The target was an Hpt domain-containing protein from Roseofilum.

Target sequence: MIPPDSISSCRAEISRNSPINRSPTSDYSDYSEPIDSYRVPDFAINLLDFQRLNSISRRNRRFQRRLLQKVLAMAHQDQHKLVTELDNQNWPVIEITAHRLKGSSANVGAIAVHQVATDLEAGAQAQNKRQCEDTLTLLKEKLVELDQFIGQHYHASRGNG

Starting minibinder sequence: QLSLEEKLFKFNKSVLKEAGVDEDDDDDDDDDDDIDKLIDAYFNSFRYAQKLAASGGSLSYSALRSIFLRALQ

Folding the sequences together gives this model.
Amino acid sequence: MIPPDSISSCRAEISRNSPINRSPTSDYSDYSEPIDSYRVPDFAINLLDFQRLNSISRRNRRFQRRLLQKVLAMAHQDQHKLVTELDNQNWPVIEITAHRLKGSSANVGAIAVHQVATDLEAGAQAQNKRQCEDTLTLLKEKLVELDQFIGQHYHASRGNG
Amino acid sequence: QLSLEEKLFKFNKSVLKEAGVDEDDDDDDDDDDDIDKLIDAYFNSFRYAQKLAASGGSLSYSALRSIFLRALQ
Repeated sequence: MIPPDSISSCRAEISRNSPINRSPTSDYSDYSEPIDSYRVPDFAINLLDFQRLNSISRRNRRFQRRLLQKVLAMAHQDQHKLVTELDNQNWPVIEITAHRLKGSSANVGAIAVHQVATDLEAGAQAQNKRQCEDTLTLLKEKLVELDQFIGQHYHASRGNG
Repeated sequence: QLSLEEKLFKFNKSVLKEAGVDEDDDDDDDDDDDIDKLIDAYFNSFRYAQKLAASGGSLSYSALRSIFLRALQ
């Protein structure tokens, strides 16, 4: 018996009485994990592992947006710090920072960021300044792409405001 | 058999379900701060578990749950 009631943070609202208007589904026939109310755009396949993202977020669009925005903010902060640390050739800090970013991005399915963080960690371990410089440039590009995806995806589904 | 990362992913997914992360969009009972707290707790618990595993420590379900619940406070 688990005492889940001891998590009395009161944030787990129990009310699920939401009258959700869903479009009639007609093309929906397989049992690969439930498909949420939007489809994965083809251009984002290399940015995100949507099966993992949907799993951790329970397909909640608002949670997904905030989760991705958090990863984006953490990655921007790390990218800014890493430029300075690389100029100082502070290899241990670069390696630790890249390792942390690798774990955070893998966890939510941010696979483009994960790949870049993996390459950055390897460059720091090899003390290869050129590899780290090229990788940080690529990280910045991937963060722009992720930011654009977040804005486009939620703009397409956002109610008018 | 599962890697440590996959065990942590499944654990954190289960705890987020318990914390009330639901599928639909009417879960905005009013507060982005609640969502942000859940996200911070999730990443803090994950990073702590990674750090513990890297130092050779053992991870138990109850310890991970306690770390996550404290981060929600």

All structures and binding outcomes described here were predicted by computer rather than measured.

## Trial 1: L16Y+R47L

In the starting binder, L16 of helix 1 rested against target I56 and F63, and R47 of helix 2 lay against target R100. There was reason to expect that L16Y+R47L made binding weaker, and the starting design was retained. The variant could not be placed reliably on the target. Tyrosine may have been too bulky for the leucine's hydrophobic site, but neither substitution was tested alone.

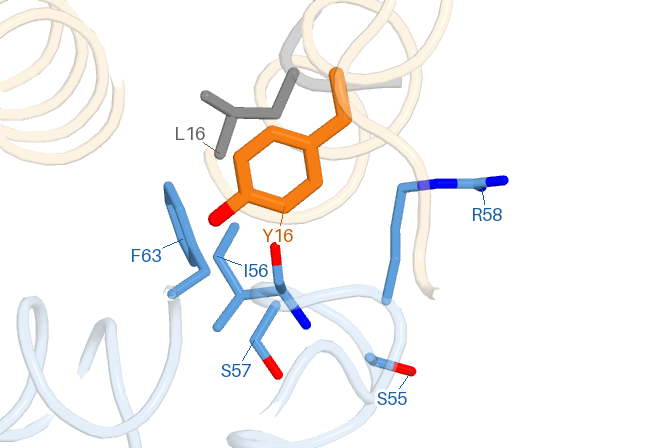
L16Y laid onto the earlier pose, with the old side chain gray, the new one orange, and target S55, I56, S57, R58 and F63 blue. The close-ups each come from a single predicted structure, whose polar contacts are dashed; the text goes by what most predictions agree on, which may be fewer bonds.

## Trial 2: D22Y+D28W

Two aspartates in the binder's loop were replaced: D22, which had a backbone hydrogen bond to target N60, and D28, which formed a salt bridge with target R62. For this binder, D22Y+D28W was predicted to hinder binding and was discarded. No dependable complex emerged. Large aromatic rings may have suited this polar, arginine-rich edge less well than small acidic groups.

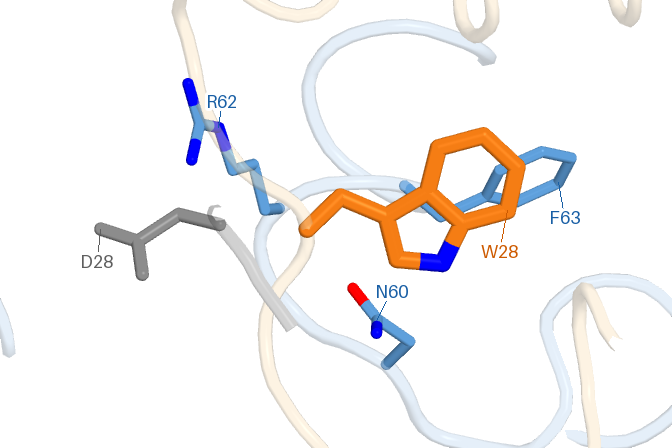
D28W superimposed on the earlier pose, with target N60, R62 and F63.

## Trial 3: F9Y+K13P

On binder helix 1, F9 touched target R52 and I56, while K13 touched target S55. With F9Y+K13P, the predictions suggested, the binder might well bind less avidly, so the pair was dropped. The variant's position was uncertain. Proline lacks the amide hydrogen that a helix needs and plausibly distorted helix 1, although the tyrosine could also have contributed.

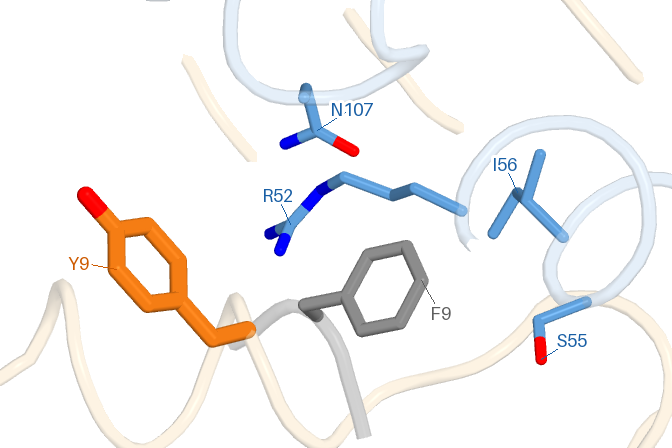
F9Y laid onto the earlier pose, with target R52, S55, I56 and N107.

## Trial 4: D25G+R47G

Binder loop residue D25 had no persistent partner, whereas R47 leaned on target R100. D25G+R47G seemed to leave predicted affinity intact, and the starting design remained the best design so far. The binder shifted, and neither glycine made steady contact, which suggested that the two original side chains had contributed little.

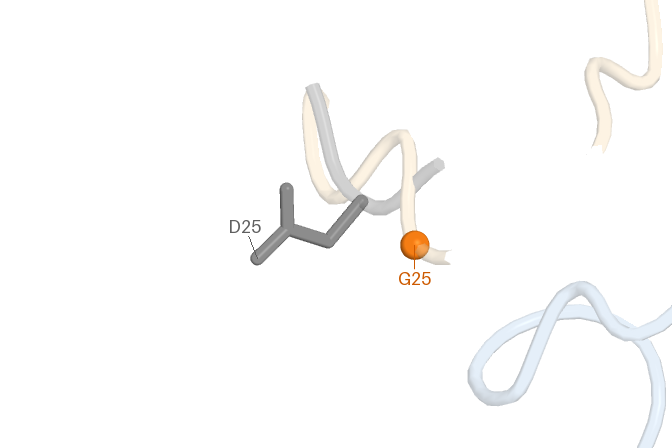
D25G, with the old binder laid onto the new pose and no target residue near enough to draw.

## Trial 5: D22G+F46M

Binder D22 made its backbone hydrogen bond to target N60, and F46 of helix 2 covered target G103 and N107. With D22G+F46M, the computed affinity for the target rose, and both substitutions were carried forward. M46 lay against target S104 and N107, while G22 only grazed target S57, R58 and N60. Flexible methionine may have followed this surface better than a rigid ring, or glycine may have relaxed the loop.

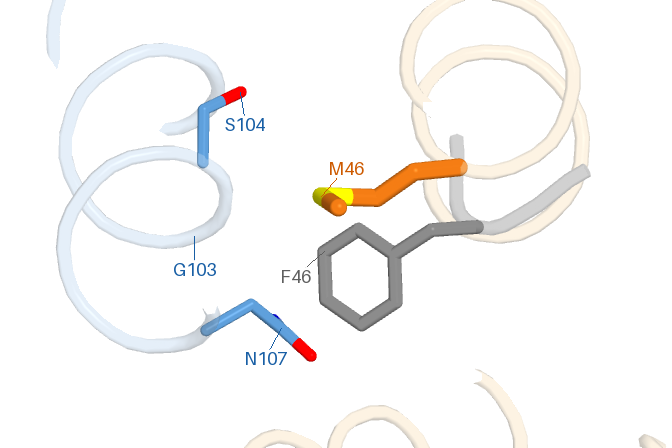
F46M beside target G103, S104 and N107.

## Trial 6: K17A+D28S

In the best design so far, K17 of helix 1 lay along target R58, and loop residue D28 only brushed target R62. There was reason to expect that K17A+D28S made binding neither stronger nor weaker, and it was not adopted. A17 still reached target R58, and S28 formed a backbone hydrogen bond to target R62. Neither original charge appeared essential.

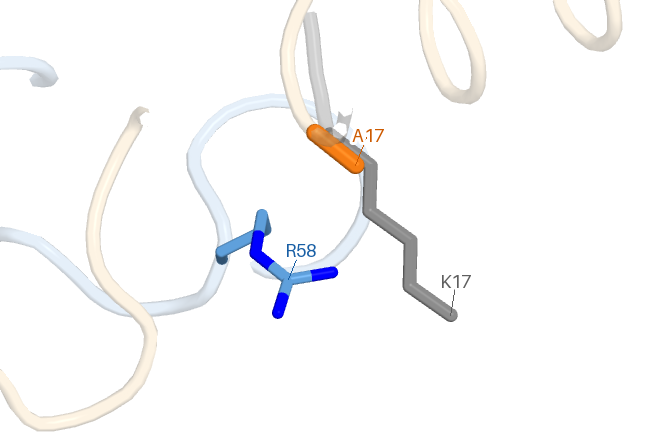
K17A beside target R58.

## Trial 7: E5Q+F43E

Binder E5 of helix 1 skimmed target A106 and N107, while F43 of helix 2 sat among target L67, K70, V71, M74, S104 and V108. For this binder, E5Q+F43E was predicted to hinder binding severely and was rejected. No reliable bound arrangement was found. The likeliest cause was the cost of burying a charged carboxylate in a largely hydrophobic pocket.

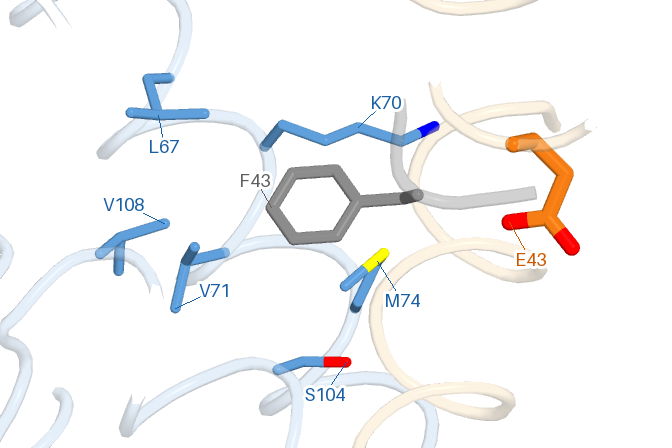
F43E laid onto the earlier pose, among target L67, K70, V71, M74, S104 and V108.

## Trial 8: D40K+F43W

On binder helix 2, D40 formed a salt bridge with target K70, one turn from F43 in its pocket. With D40K+F43W, the modelled binder might well bind less avidly, and the pair was set aside. K40 found no steady partner, W43 kept the pocket contacts except target V108, and the binder moved, drawing its K13 away from target S55. Both repulsion between lysines and an oversized ring were plausible causes.

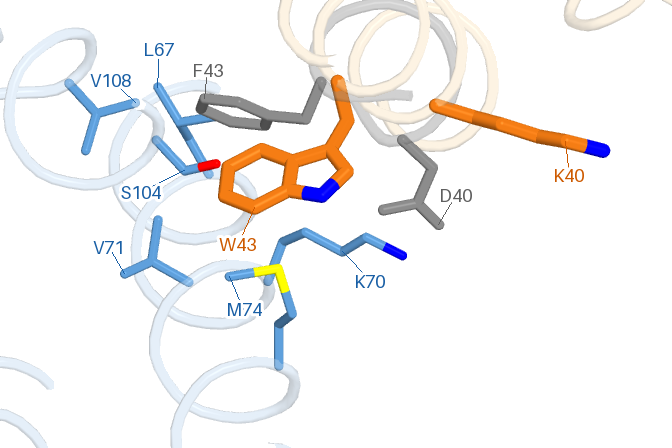
D40K+F43W, with the old binder laid onto the new pose, among target L67, K70, V71, M74, S104 and V108.

## Trial 9: N12M+R47F

Binder N12 of helix 1 scarcely reached target I56 and N107, and R47 by now had no stable contact. N12M+R47F seemed to enhance predicted affinity, giving a new best design so far. M12 settled on target I56, and F47 on target M74 and R100. In the shifted pose, binder M46 also met target G103, and binder L69 met target I7. Replacing underused polar residues with hydrophobic ones probably enlarged the buried surface.

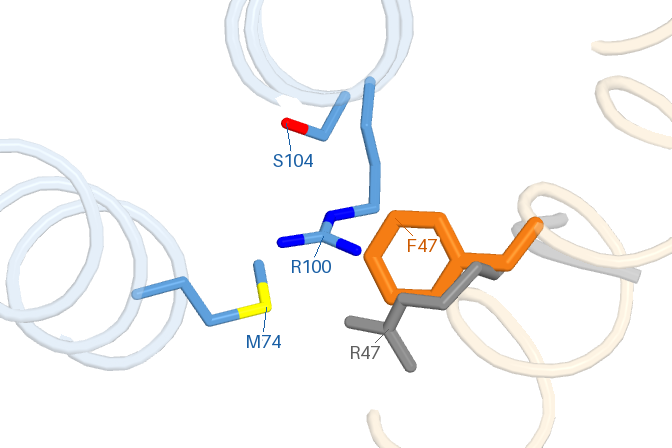
R47F, with the old binder laid onto the new pose, beside target M74, R100 and S104.

## Trial 10: M46Q+Q50W

On binder helix 2, M46 covered target G103 and S104, and Q50 lightly touched target H99, R100 and G103. With M46Q+Q50W, the computed affinity fell sharply, and neither substitution was kept. Q46 hydrogen-bonded to target N107, and W50 merely grazed target H99. As the binder moved, its L16 lost target I56 and its I35 lost target R62 and R66. The new hydrogen bond apparently could not repay the lost packing.

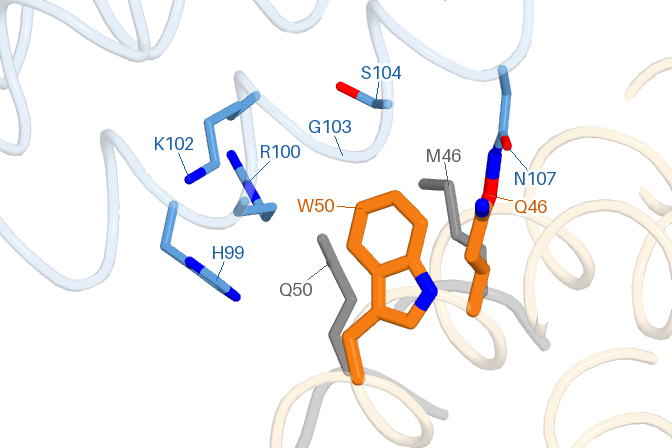
M46Q+Q50W near target H99, R100, G103, S104 and N107.

## Trial 11: F9W+D32G

Binder F9 lay against target R52 and I56 and had a backbone hydrogen bond to target N107, while D32 of helix 2 formed a salt bridge with target R62. There was reason to expect that F9W+D32G made binding much weaker, and it was discarded. W9 reached target I56 and L67, but G32 only brushed target R66. In the altered pose, binder M12 lost target I56, and binder K17 and V21 lost their contacts with target R58. The larger ring may have displaced helix 1, compounding the loss of the salt bridge.

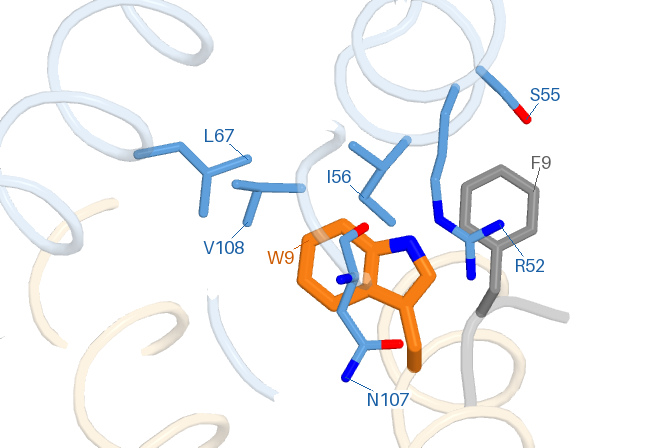
F9W among target R52, S55, I56, L67, N107 and V108.

## Trial 12: F43H+Q73E

Binder F43 occupied the pocket lined by target L67, K70, V71, M74 and S104, and the terminal Q73 just reached target P3. For this binder, F43H+Q73E was predicted to hinder binding greatly and was dropped. The variant had no trustworthy pose. Histidine, though aromatic, is smaller and more polar than phenylalanine, so the pocket probably required hydrophobic bulk. An effect of Q73E could not be excluded.

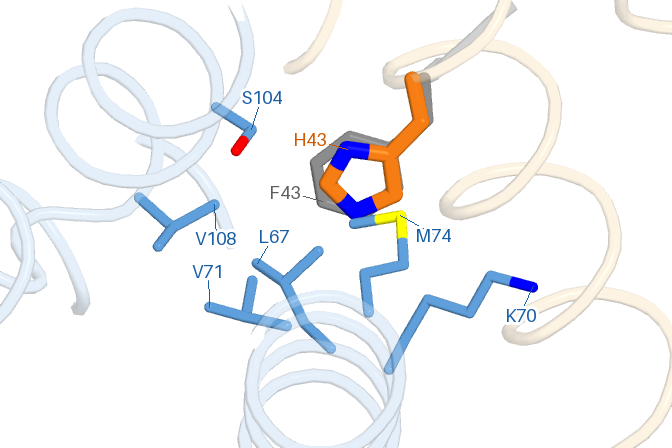
F43H superimposed on the earlier pose, among target L67, K70, V71, M74, S104 and V108.

## Trial 13: E23Q+K37E

Binder loop residue E23 grazed target R58, and K37 of helix 2 had no lasting target contact. With E23Q+K37E, the binder might well bind less avidly, according to the prediction, so the pair was not kept. Q23 still grazed target R58 and E37 remained free, but the pose shifted and binder L69 left target I7. The local contacts did not explain the decline.

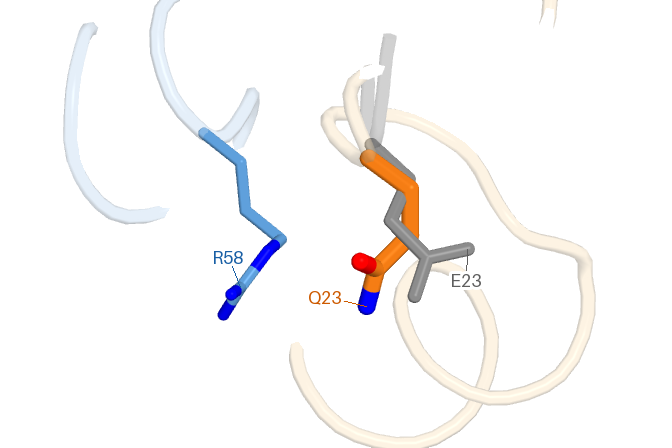
E23Q beside target R58, with the old binder laid onto the new pose.

## Trial 14: F9L+V21I

Binder F9 contacted target R52, I56 and N107, while loop residue V21 rested on target F63 and made a backbone hydrogen bond to target R58. F9L+V21I seemed to enhance modelled affinity and was carried forward. L9 retained target I56, and I21 kept the hydrogen bond while leaning on target N60. Binder L16 exchanged target I56 for S57, and binder E23 gained target R59. A smaller residue on the helix and a larger one in the loop may together have seated the binder better.

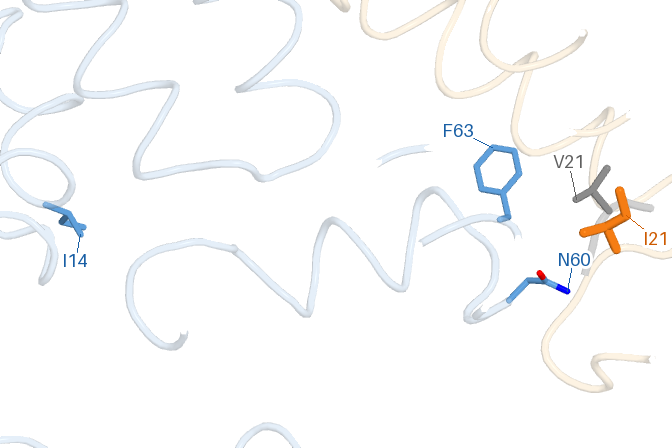
V21I near target I14, N60 and F63.

## Trial 15: Y42F+Q50W

On binder helix 2, Y42 hydrogen-bonded to target N107, and Q50 made glancing contact with target R100. With Y42F+Q50W, the predicted affinity stayed about where it was, and the best design so far was unchanged. In a shifted pose, F42 met target I56, and W50 covered target G103 and S104. New packing may have offset the lost hydrogen bond. The tolerance of W50 here also pointed to M46Q as the likelier liability in trial 10.

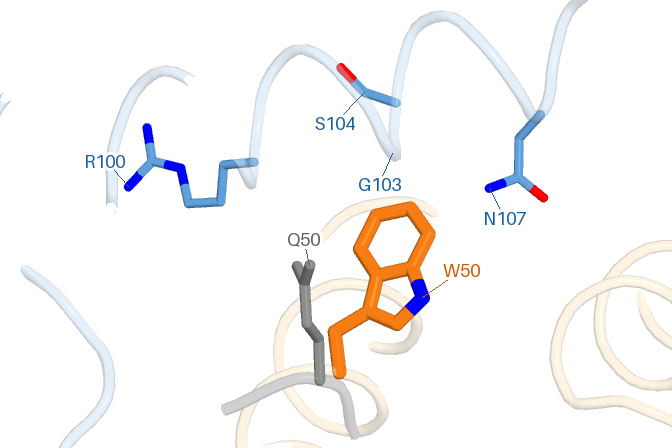
Q50W, with the old binder laid onto the new pose, beside target R100, G103, S104 and N107.

## Trial 16: M12I+G22S

Binder M12 now rested on target F63, and G22 made a backbone hydrogen bond to target N60. There was reason to expect that M12I+G22S made binding far weaker, and it was rejected. S22 preserved the hydrogen bond, but I12 only skimmed target I56, and the repositioned binder lost a salt bridge from its D32 to target R66. Branched isoleucine probably lacked methionine's reach, although serine may also have constrained the loop.

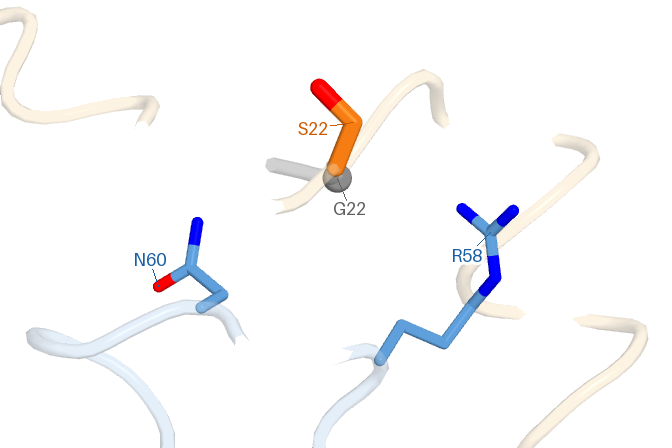
G22S beside target R58 and N60.

## Trial 17: K13Q+Q50M

Binder K13 lay against target S55 and hydrogen-bonded to it, while Q50 hardly reached target R100. For this binder, K13Q+Q50M was predicted to help binding, and it became the best design so far. Q13 hydrogen-bonded to both the backbone and side chain of target S55, and M50 covered target G103. The pose adjusted, bringing binder L9 onto target S55. Glutamine's ability to both donate and accept hydrogen bonds may have helped, as may methionine's fit over a glycine.

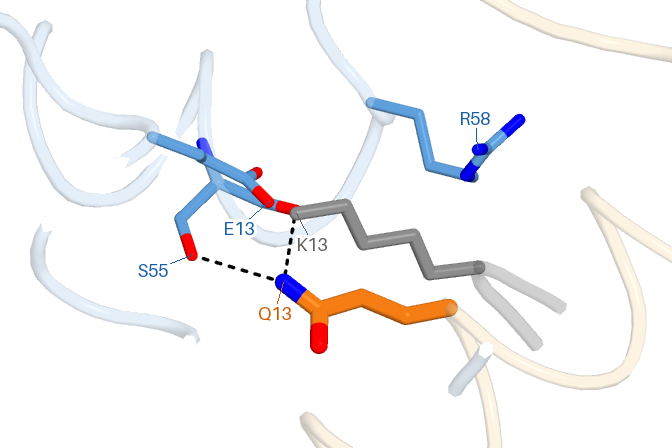
K13Q, with the old binder laid onto the new pose, near target E13, S55 and R58.

## Trial 18: S14Y+I39H

Binder S14 of helix 1 had no regular target partner, whereas I39 of helix 2 nestled among target F63, R66, L67 and K70. With S14Y+I39H, the modelled binder might well bind far less avidly, and the pair was abandoned. The variant could not be positioned with confidence. A polar ring probably fitted poorly in a site formed by hydrophobic residues and the aliphatic stems of basic ones.

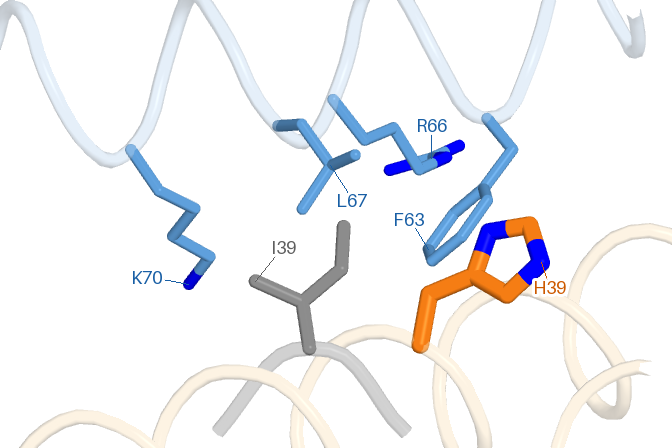
I39H among target F63, R66, L67 and K70.

## Trial 19: M46F+M50Q

These substitutions restored two starting residues, replacing binder M46, which touched target S104 and N107, and binder M50, which touched target G103. M46F+M50Q seemed to diminish predicted affinity, so the methionines stayed. F46 rested on target G103, and Q50 only brushed target H99, R100 and G103. Binder Y42 gained packing against target N107, but binder L9 lost target S55, and binder M12 and I21 lost target F63. The pliable methionines may have allowed distant parts of the interface to close as well.

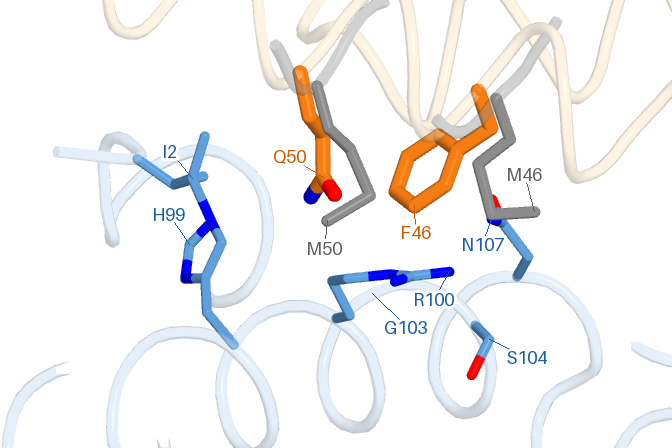
M46F+M50Q, with the old binder laid onto the new pose, near target H99, R100, G103, S104 and N107.

## The final design

The best design overall came from trial 17 and carried F9L+N12M+K13Q+V21I+D22G+F46M+R47F+Q50M. It was predicted to bind far better than the starting design, with a confidently modelled interface.

Final sequence: QLSLEEKLLKFMQSVLKEAGIGEDDDDDDDDDDDIDKLIDAYFNSMFYAMKLAASGGSLSYSALRSIFLRALQ

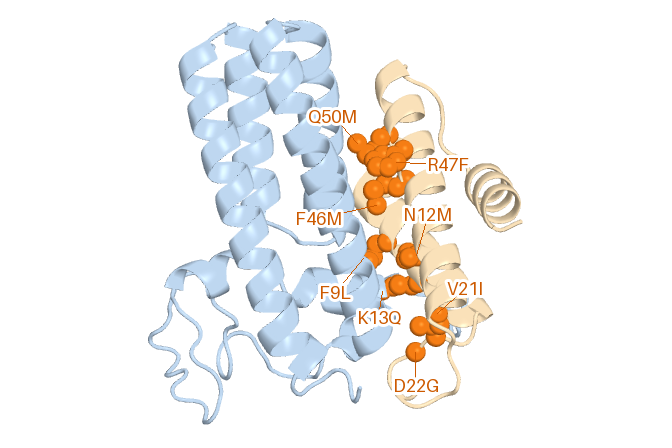
The whole final complex, with the target pale blue, the binder pale orange and the side chains that differ from the start as orange spheres.

## What the predictions favored

The predictions favored a hydrophobic core on binder helix 2, with I39 against target F63 and L67, and F43 in the pocket around target L67, V71, M74 and V108. Beyond it, they favored F47 against target M74 and R100, and flexible methionines at binder positions 46 and 50 over target G103, S104 and N107. Acidic binder residues flanked the core, D32 and D36 pairing with target R66 and D40 with target K70.

On binder helix 1, the preferred residues were a moderate-sized L9 and a long, unbranched M12 against target I56, L16 against target F63, and a hydrogen-bonding Q13 at target S55. In the binder's loop, I21 and G22 held target R58 and N60 through backbone hydrogen bonds.

Because substitutions came in pairs, individual preferences remained inferences. With that caution, the predictions argued against polar or charged residues at binder positions 39, 43 and 46, larger rings at 9, 16 and 43, bulky aromatics in the loop, proline in helix 1, and loss of the acidic side chains at 32 and 40.